User: The target is a bacterial trigger factor C-terminal domain-containing protein: MFQLDDKFLQDVGLDQLPADQKQAFLEQVYSSLEERVGIRLSEGLSDAQLEEFEGIIDRKMEKVDAWLAVYSPEYTAEPIFQRIQQATNLQINDPGLKSEFAATKWLEVNRPNYRDVVAQVMNELKSEIMQNRDAILGTIAQPPQQPPASQQPPMAA

The starting binder is a nanobody: QVQLQESGGGLVQPGGSLRLSCAASEFTFSNYQMSWVRQAPGEGREWVSSINSKGTSTYYADSVKGRFTIARDNVKNTLYLLMDSLKSDDTAVYYCARTDLYGDPGDISWGQGTQVTVSS

Computed backbone of the complex, before any changes:
């Protein structure tokens, strides 16, 4: 289980990067994570499943409520819902709480291996960085030319 | 560890405007989804708004849609909530929150909060 922070940089031997280059590097790693995870999780999903997930991620509450009525009609009793509610202290009918739970539940129903996929991609990225540490340090030693321009992520979550 | 510090709250008349800020440090701000959550006196917390890591997608509770604008500055590591047309119902402590996209459900980091009071 990883976070993309200074601990990650220490683990891959890049904690000595200049502070302004650490942020740029971690942004690149995160973008690679999103891309690889998005590709692997999208394989085998129907267009209907993708539309369903997009509606949930976009917090379209009519779609969230309709989906929960079919796939988790007793969702307030589910342990994952209760954990999120306890951690957030959000009211039981809060739309943000429903949306967060629905996104998690959707992945469990449609891609039950999603946490393993995230972990696998993170381990792959970590290994690639460690194998190429000297090359990365040589390339990154030069200042960034400008802040990264925004790019559309493959998925919001 | 993760540090989130809200500011910009205060007293305002109905119909007024405020801008809240949340200064973030000790993590790579640009990699995380950020949210505003509020808590009125004697009530549970209410989700207000969220913004994805790049700032390209924004989400709002129906109660604030059209009046509030969430924004982020990934160079200054700062999250904003621009509040217009404030109502007495908006009186609350406003919290900045970082959600962990790839961690356990409910693994959330919170700021200390800033008080917004809308009084006639």
């Amino acid at each position: 289980m990883f976070q993309l922070d200074d601990k990650f940089l220490q683990d891959v031997g890049l904690d000595q990067l200049p502070a302004d280059q650490k942020q740029a590097f971690l942004e690149q790693v995160y973008s690679s994570l999103e891309e690889r995870v998005g590709i692997r999780l999208s394989e085998g999903l129907s267009d209907a499943q993708l539309e369903e997930f997009e509606g949930i991620i976009d917090r379209k509450m009519e779609k969230v409520d309709a989906w929960l009525a079919v796939y988790s009609p007793e969702y307030t009793a589910e342990p994952i819902f209760q954990r999120i509610q306890q951690a957030t202290n959000l009211q039981i009918n809060d739309p943000g709480l429903k949306s967060e739970f629905a996104a998690t539940k959707w992945l469990e129903v449609n891609r039950p291996n999603y946490r393993d996929v995230v972990a696998q991609v993170m381990n792959e990225l970590k290994s690639e960085i460690m194998q190429n540490r000297d090359a990365i340090l040589g390339t990154i030693a030069q200042p960034p030319q400008q802040p990264p321009a925004s790019q559309q992520p493959p998925m919001a979550a | 560890q993760v540090q989130l510090q809200e500011s910009g709250g205060g007293l305002v008349q109905p119909g007024g405007s405020l801008r809240l800020s949340c200064a973030a440090s000790e993590f790579t701000f640009s990699n995380y989804q950020m949210s505003w959550v509020r808590q009125a006196p004697g009530e549970g917390r209410e989700w207000v708004s969220s913004i994805n890591s790049k700032g390209t997608s924004t989400y709002y509770a129906d109660s604030v849609k059209g009046r509030f604008t969430i924004a982020r500055d990934n160079v200054k590591n700062t999250l904003y909530l621009l509040m217009d047309s404030l109502k007495s119902d908006d009186t609350a402590v406003y919290y900045c929150a970082r959600t962990d996209l790839y961690g356990d459900p409910g693994d959330i980091s919170w700021g200390q909060g800033t008080q917004v009071t809308v009084s006639s």

Where do they meet?

Advisor: Numbering each chain sequentially, the binder's CDR1 lies against target Leu26, Glu27 and Tyr30, CDR2 against Asp58 and Arg59, and CDR3 against Ile80, Ile84, Thr88 and Val118. Framework Arg45 makes backbone hydrogen bonds to a target loop at Asn89 and Gln91. All structures and outcomes here are computed, not measured.

User: Each trial edits the parent, the best binder so far. The first puts aspartate in place of Ser30, which hydrogen-bonds to target Glu27, and tryptophan in place of Tyr32, which grazes target Gln3 and Leu4. Is that enhancing, neutral or detrimental?

Advisor: Detrimental, as predicted. No reliable pose emerges. Aspartate may repel Glu27, but the bulkier ring could also be responsible.

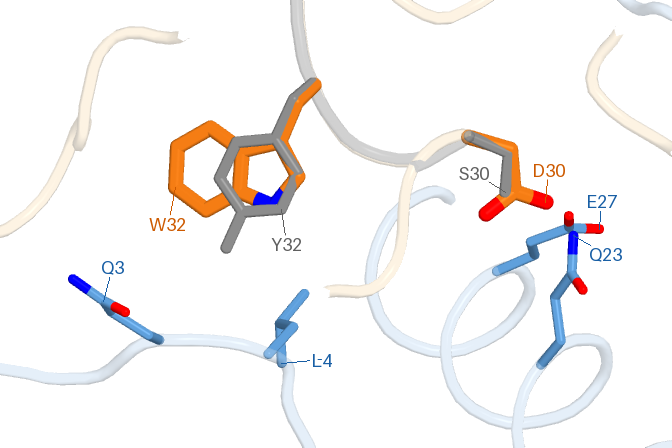
Aspartate in place of Ser30 and tryptophan in place of Tyr32, overlaid on the parent's pose, with old side chains gray, new ones orange, and target Gln3, Leu4 and Glu27 blue. Each close-up shows one of several predicted models, with close polar atoms joined by dashes; the text goes by what most predictions agree on, which may be fewer bonds.

User: Take histidine in place of Asn31, which contacts target Tyr30 and Leu26's backbone, and asparagine in place of Pro105, which rests against target Ile80 and Ile84. Does that strengthen, weaken or preserve binding?

Advisor: Weakens, by this estimate. The placement is uncertain. Polar asparagine plausibly suits two isoleucines poorly, though neither swap is isolated.

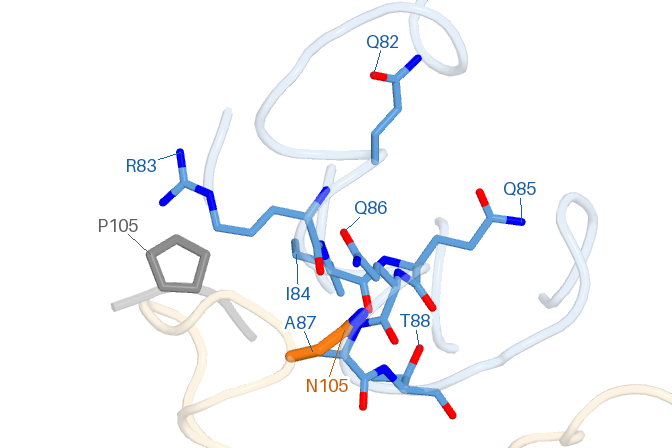
Asparagine in place of Pro105, overlaid on the parent's pose near target Arg83, Ile84 and Thr88.

User: Does threonine in place of Lys54, which has no steady partner, with methionine in place of Ile108, which touches target Thr88, give better affinity than the parent has?

Advisor: No, poorer predicted affinity. Without a dependable pose, the cause stays open.

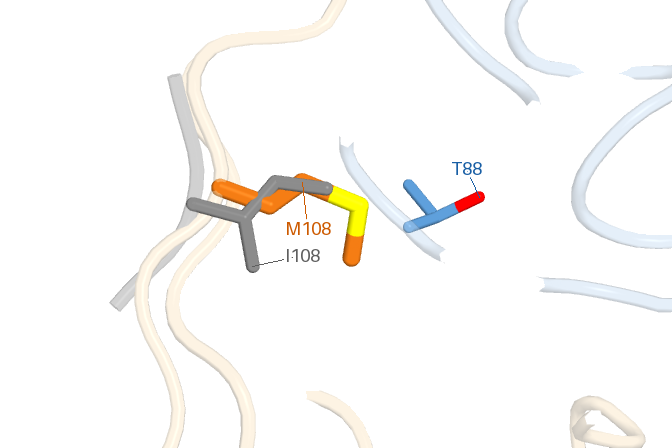
Methionine in place of Ile108, beside target Thr88.

User: Is binding worse or better with arginine in place of Ser30, target Glu27's partner, and glycine in place of Ser50, which brushes target Arg59?

Advisor: Most likely worse, the prediction says, with no settled pose. Offering Glu27 an opposite charge is apparently not enough in this pairing.

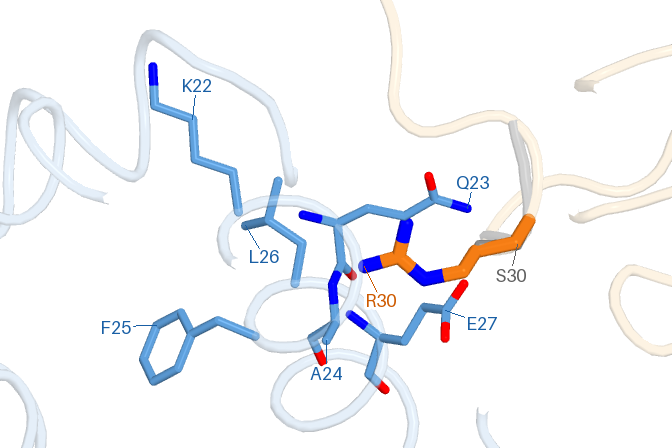
Arginine in place of Ser30, overlaid on the parent's pose near target Gln23, Leu26 and Glu27.

User: Classify leucine in place of Arg98, which grazes target Gln3, with arginine in place of Asp104, which grazes target Met1 and Arg115.

Advisor: Detrimental to modelled affinity. The arrangement is unresolved, and such faint original contacts explain little.

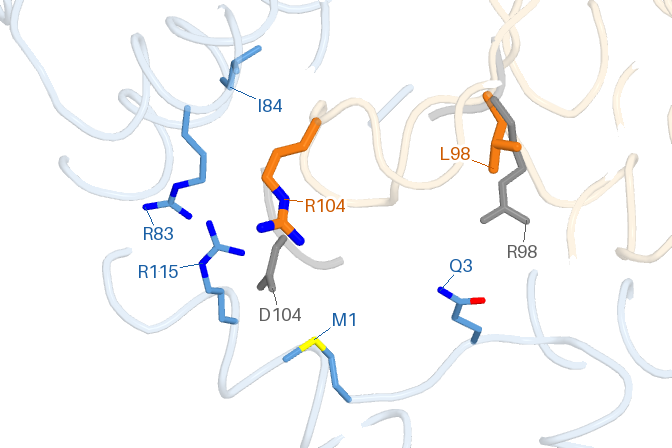
Leucine in place of Arg98 and arginine in place of Asp104, overlaid on the parent's pose near target Met1, Gln3, Arg83 and Arg115.

User: What is your estimate for leucine in place of Tyr102, which leans on target Val118, plus serine in place of Asp104, near target Met1 and Arg115?

Advisor: Binding weakens, by this estimate. No trustworthy pose results; losing either the ring or the charge could matter.

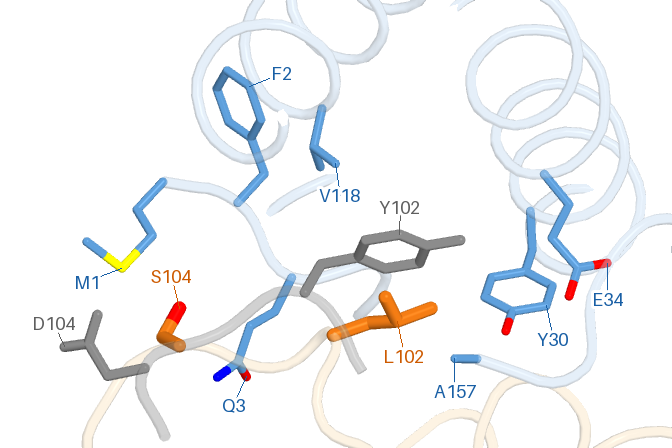
Leucine in place of Tyr102 and serine in place of Asp104, overlaid on the parent's pose near target Met1, Glu34 and Val118.

User: Does leucine in place of Ile108, against target Thr88, beat the parent?

Advisor: No, computed affinity is poorer, and the docking is uncertain. The two residues are equal in size, so shape may matter here.

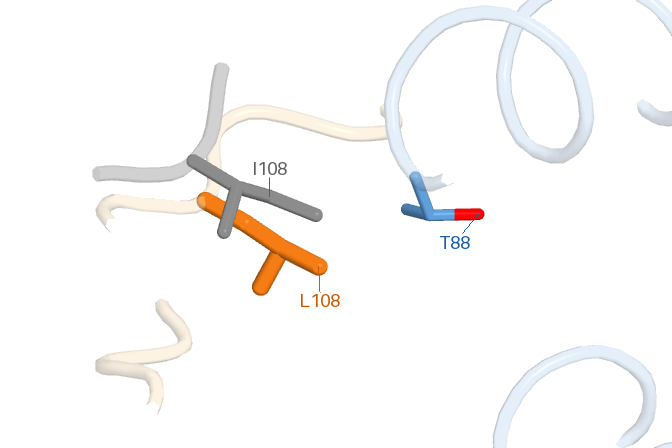
Leucine in place of Ile108, beside target Thr88.

User: And threonine in place of Ile108, at that same contact: worse or better?

Advisor: Predicted to be worse, again without a clear pose. Threonine keeps isoleucine's branching but is smaller and polar, suggesting that nonpolar bulk counts too.

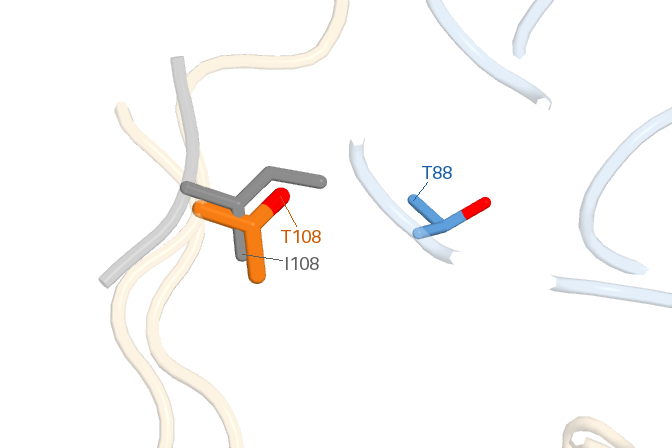
Threonine in place of Ile108, beside target Thr88.

User: How would you classify tyrosine in place of Asp107, which only skims target Gln3?

Advisor: Detrimental, in the prediction. There is no firm placement, and the old contact does not explain the loss.

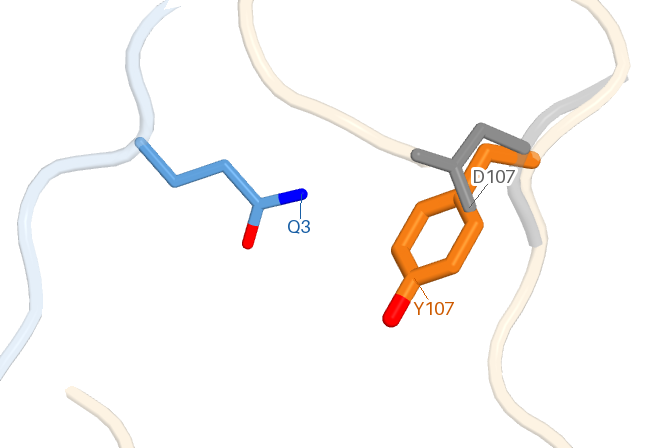
Tyrosine in place of Asp107, beside target Gln3.

User: Does proline in place of Tyr102, target Val118's neighbor, strengthen, weaken or preserve binding?

Advisor: Weakens, by this estimate. New contacts cannot be assigned, but proline removes the aromatic ring and restricts the backbone, either of which could unsettle CDR3.

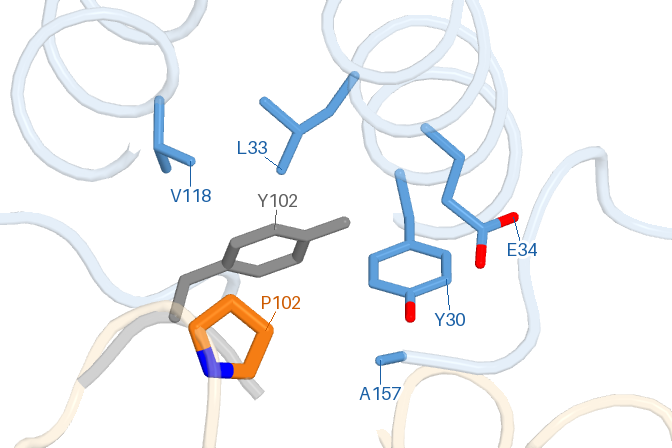
Proline in place of Tyr102, overlaid on the parent's pose near target Tyr30, Glu34 and Val118.

User: Does arginine in place of Thr99, which lacks a steady target contact, give better affinity than the parent, still the starting design?

Advisor: Yes, far better predicted affinity, and this becomes the parent. Arg99 forms a salt bridge with target Glu100, apparently outweighing the like charge of target Arg59 nearby. The pose shifts: binder Gln33 hydrogen-bonds to target Arg59 and Ile57's backbone, and binder Val2 meets target Glu27, while binder Thr28 and Ser30 lose contacts. The gain may reflect this whole rearrangement.

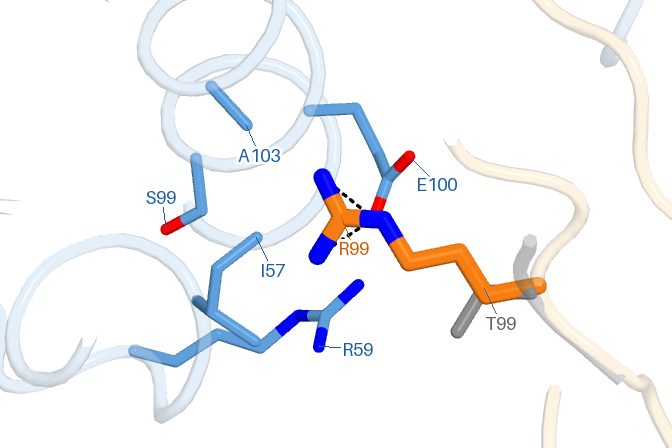
Arginine in place of Thr99, with the old binder overlaid on the new pose near target Ile57, Arg59 and Glu100.

User: Is binding worse or better with histidine in place of Arg99, target Glu100's salt-bridge partner?

Advisor: Worse, the model suggests. Shorter and mostly uncharged, histidine hardly reaches Glu100, a likely cause. The binder shifts, gaining contacts with target Thr88 and Val118 but losing hydrogen bonds to target Arg59 and Lys60.

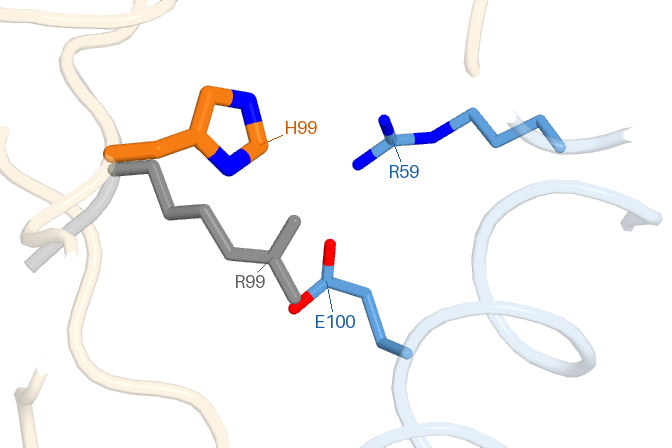
Histidine in place of Arg99, with the old binder overlaid on the new pose near target Arg59 and Glu100.

User: Classify threonine in place of Ser57, which hydrogen-bonds to target Asp58 and Lys60.

Advisor: About neutral, as computed, so serine stays. Threonine rests against Asp58 without either bond, suggesting that those bonds add little or that packing compensates.

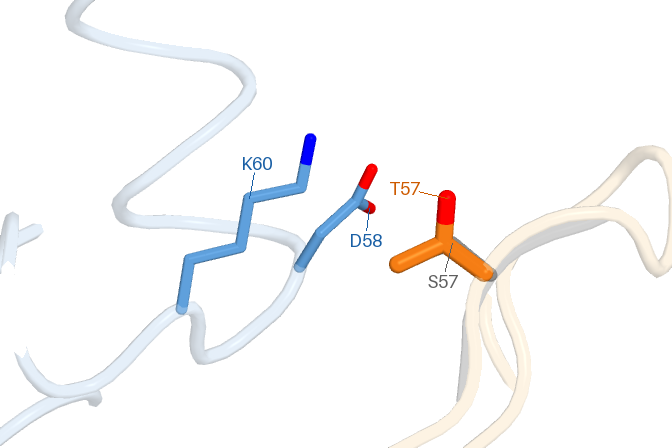
Threonine in place of Ser57, beside target Asp58 and Lys60.

User: What is your estimate for histidine in place of Asn52, which brushes target Asp58, with lysine in place of Arg99, paired with target Glu100?

Advisor: Binding weakens, by this estimate. His52 grazes target Glu34 and Lys99 keeps the salt bridge, but the pose shifts, restoring some original CDR1 contacts and breaking binder Gln33's hydrogen bonds. The bridge alone seems insufficient, though either swap could be responsible.

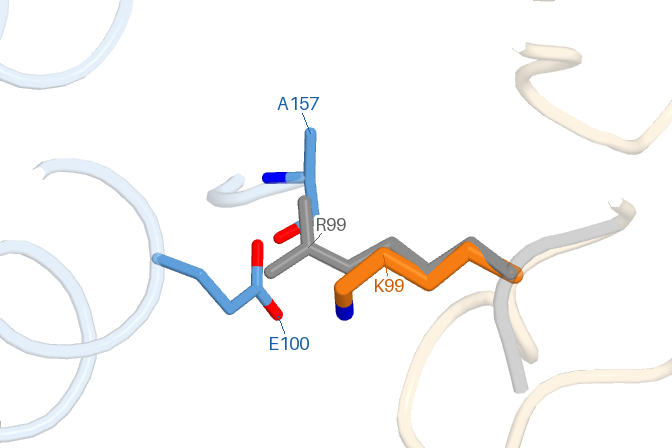
Lysine in place of Arg99, with the old binder overlaid on the new pose near target Glu100.

User: Consider serine in place of Gln33, which bonds to target Ile57 and Arg59, and threonine in place of Arg99, target Glu100's partner. Does that beat the parent?

Advisor: No, far poorer predicted affinity. Neither new residue holds a steady contact, and as the binder moves, its Trp47 loses packing against target Leu90 and Glu100. Removing two anchors together probably explains the size of the drop.

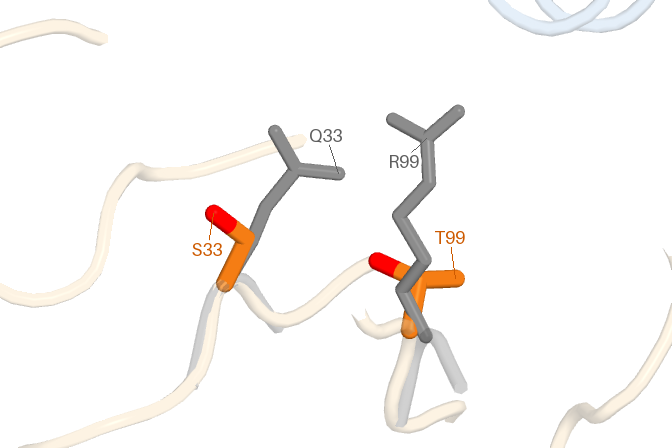
Serine in place of Gln33 and threonine in place of Arg99, with the old binder overlaid on the new pose.

User: Is binding worse or better with asparagine in place of Asp100, which touches target Tyr30 close to Glu34, and glutamate in place of Asp104, which touches target Met1?

Advisor: Better, the prediction says, and both swaps carry forward. Each keeps its packing partner, while neutral Asn100 removes a negative charge beside target Glu34. Relieved repulsion is a plausible reason, though the longer Glu104 may contribute.

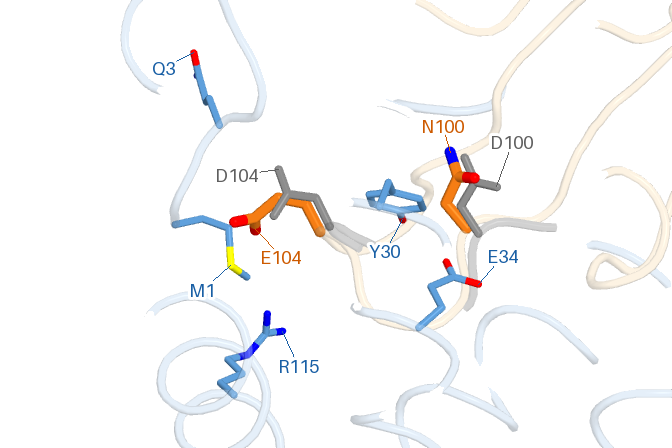
Asparagine in place of Asp100 and glutamate in place of Asp104, near target Met1, Tyr30 and Glu34.

User: Classify threonine in place of Tyr32, which hydrogen-bonds to target Ser31 and lies against Glu34, together with threonine in place of Arg99, which contacts target Ile57 and Glu100 near Arg59.

Advisor: Enhancing, as predicted, and both are kept. Thr32 has no steady contact, while Thr99 now hydrogen-bonds to target Glu100 without putting a positive charge beside Arg59. Binder Ser25 bonds to target Glu27, which loses binder Val2 and Arg98, and binder Phe27 settles against target Gln28 and Ser31. Perhaps a smaller residue 32 lets CDR1 refit, and threonine suffices at 99 once its surroundings hold it near Glu100.

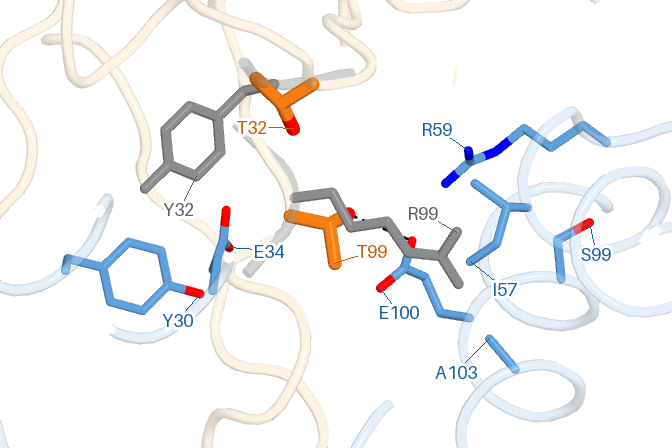
Threonine in place of both Tyr32 and Arg99, near target Glu34, Ile57, Arg59 and Glu100.

User: Which design is best overall?

Advisor: The one from that trial: QVQLQESGGGLVQPGGSLRLSCAASEFTFSNTQMSWVRQAPGEGREWVSSINSKGTSTYYADSVKGRFTIARDNVKNTLYLLMDSLKSDDTAVYYCARTNLYGEPGDISWGQGTQVTVSS

It differs from the start only by Thr32, Asn100 and Glu104, yet is predicted to bind far better, with a confidently modelled interface.

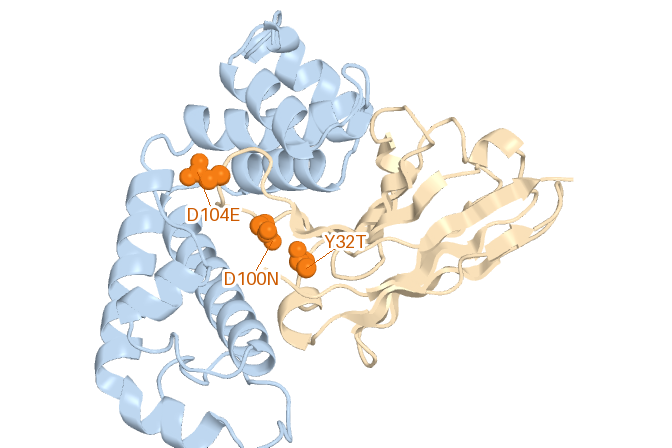
The final complex, target pale blue and binder pale orange, with side chains that differ from the start as orange spheres.

User: What does this target want from a binder?

Advisor: The predictions favor a CDR3 rich in packing: aromatic Tyr102 against target Val37, Leu41, Leu107 and Val118, nonpolar Pro105 against target Ile80 and Ile84, and Ile108 against target Thr88. In the framework, Arg45 pairs its backbone with target Asn89 and Gln91, and Trp47 covers target Leu90 and Gly96, though neither is varied.

They also favor matched polar groups. Binder Gln33 reaches target Ile57 and Arg59, binder Arg98 and Glu104 form salt bridges with target Glu34 and Arg83 respectively, and binder position 100 is uncharged. Binder position 99 does best engaging target Glu100, through arginine in one setting or threonine alongside Thr32, Asn100 and Glu104.

They disfavor proline at binder position 102, tyrosine at 107, leucine or threonine at 108, and histidine in place of Arg99. Shortening Gln33 or making position 105 polar also looks risky, though that evidence comes only from paired swaps.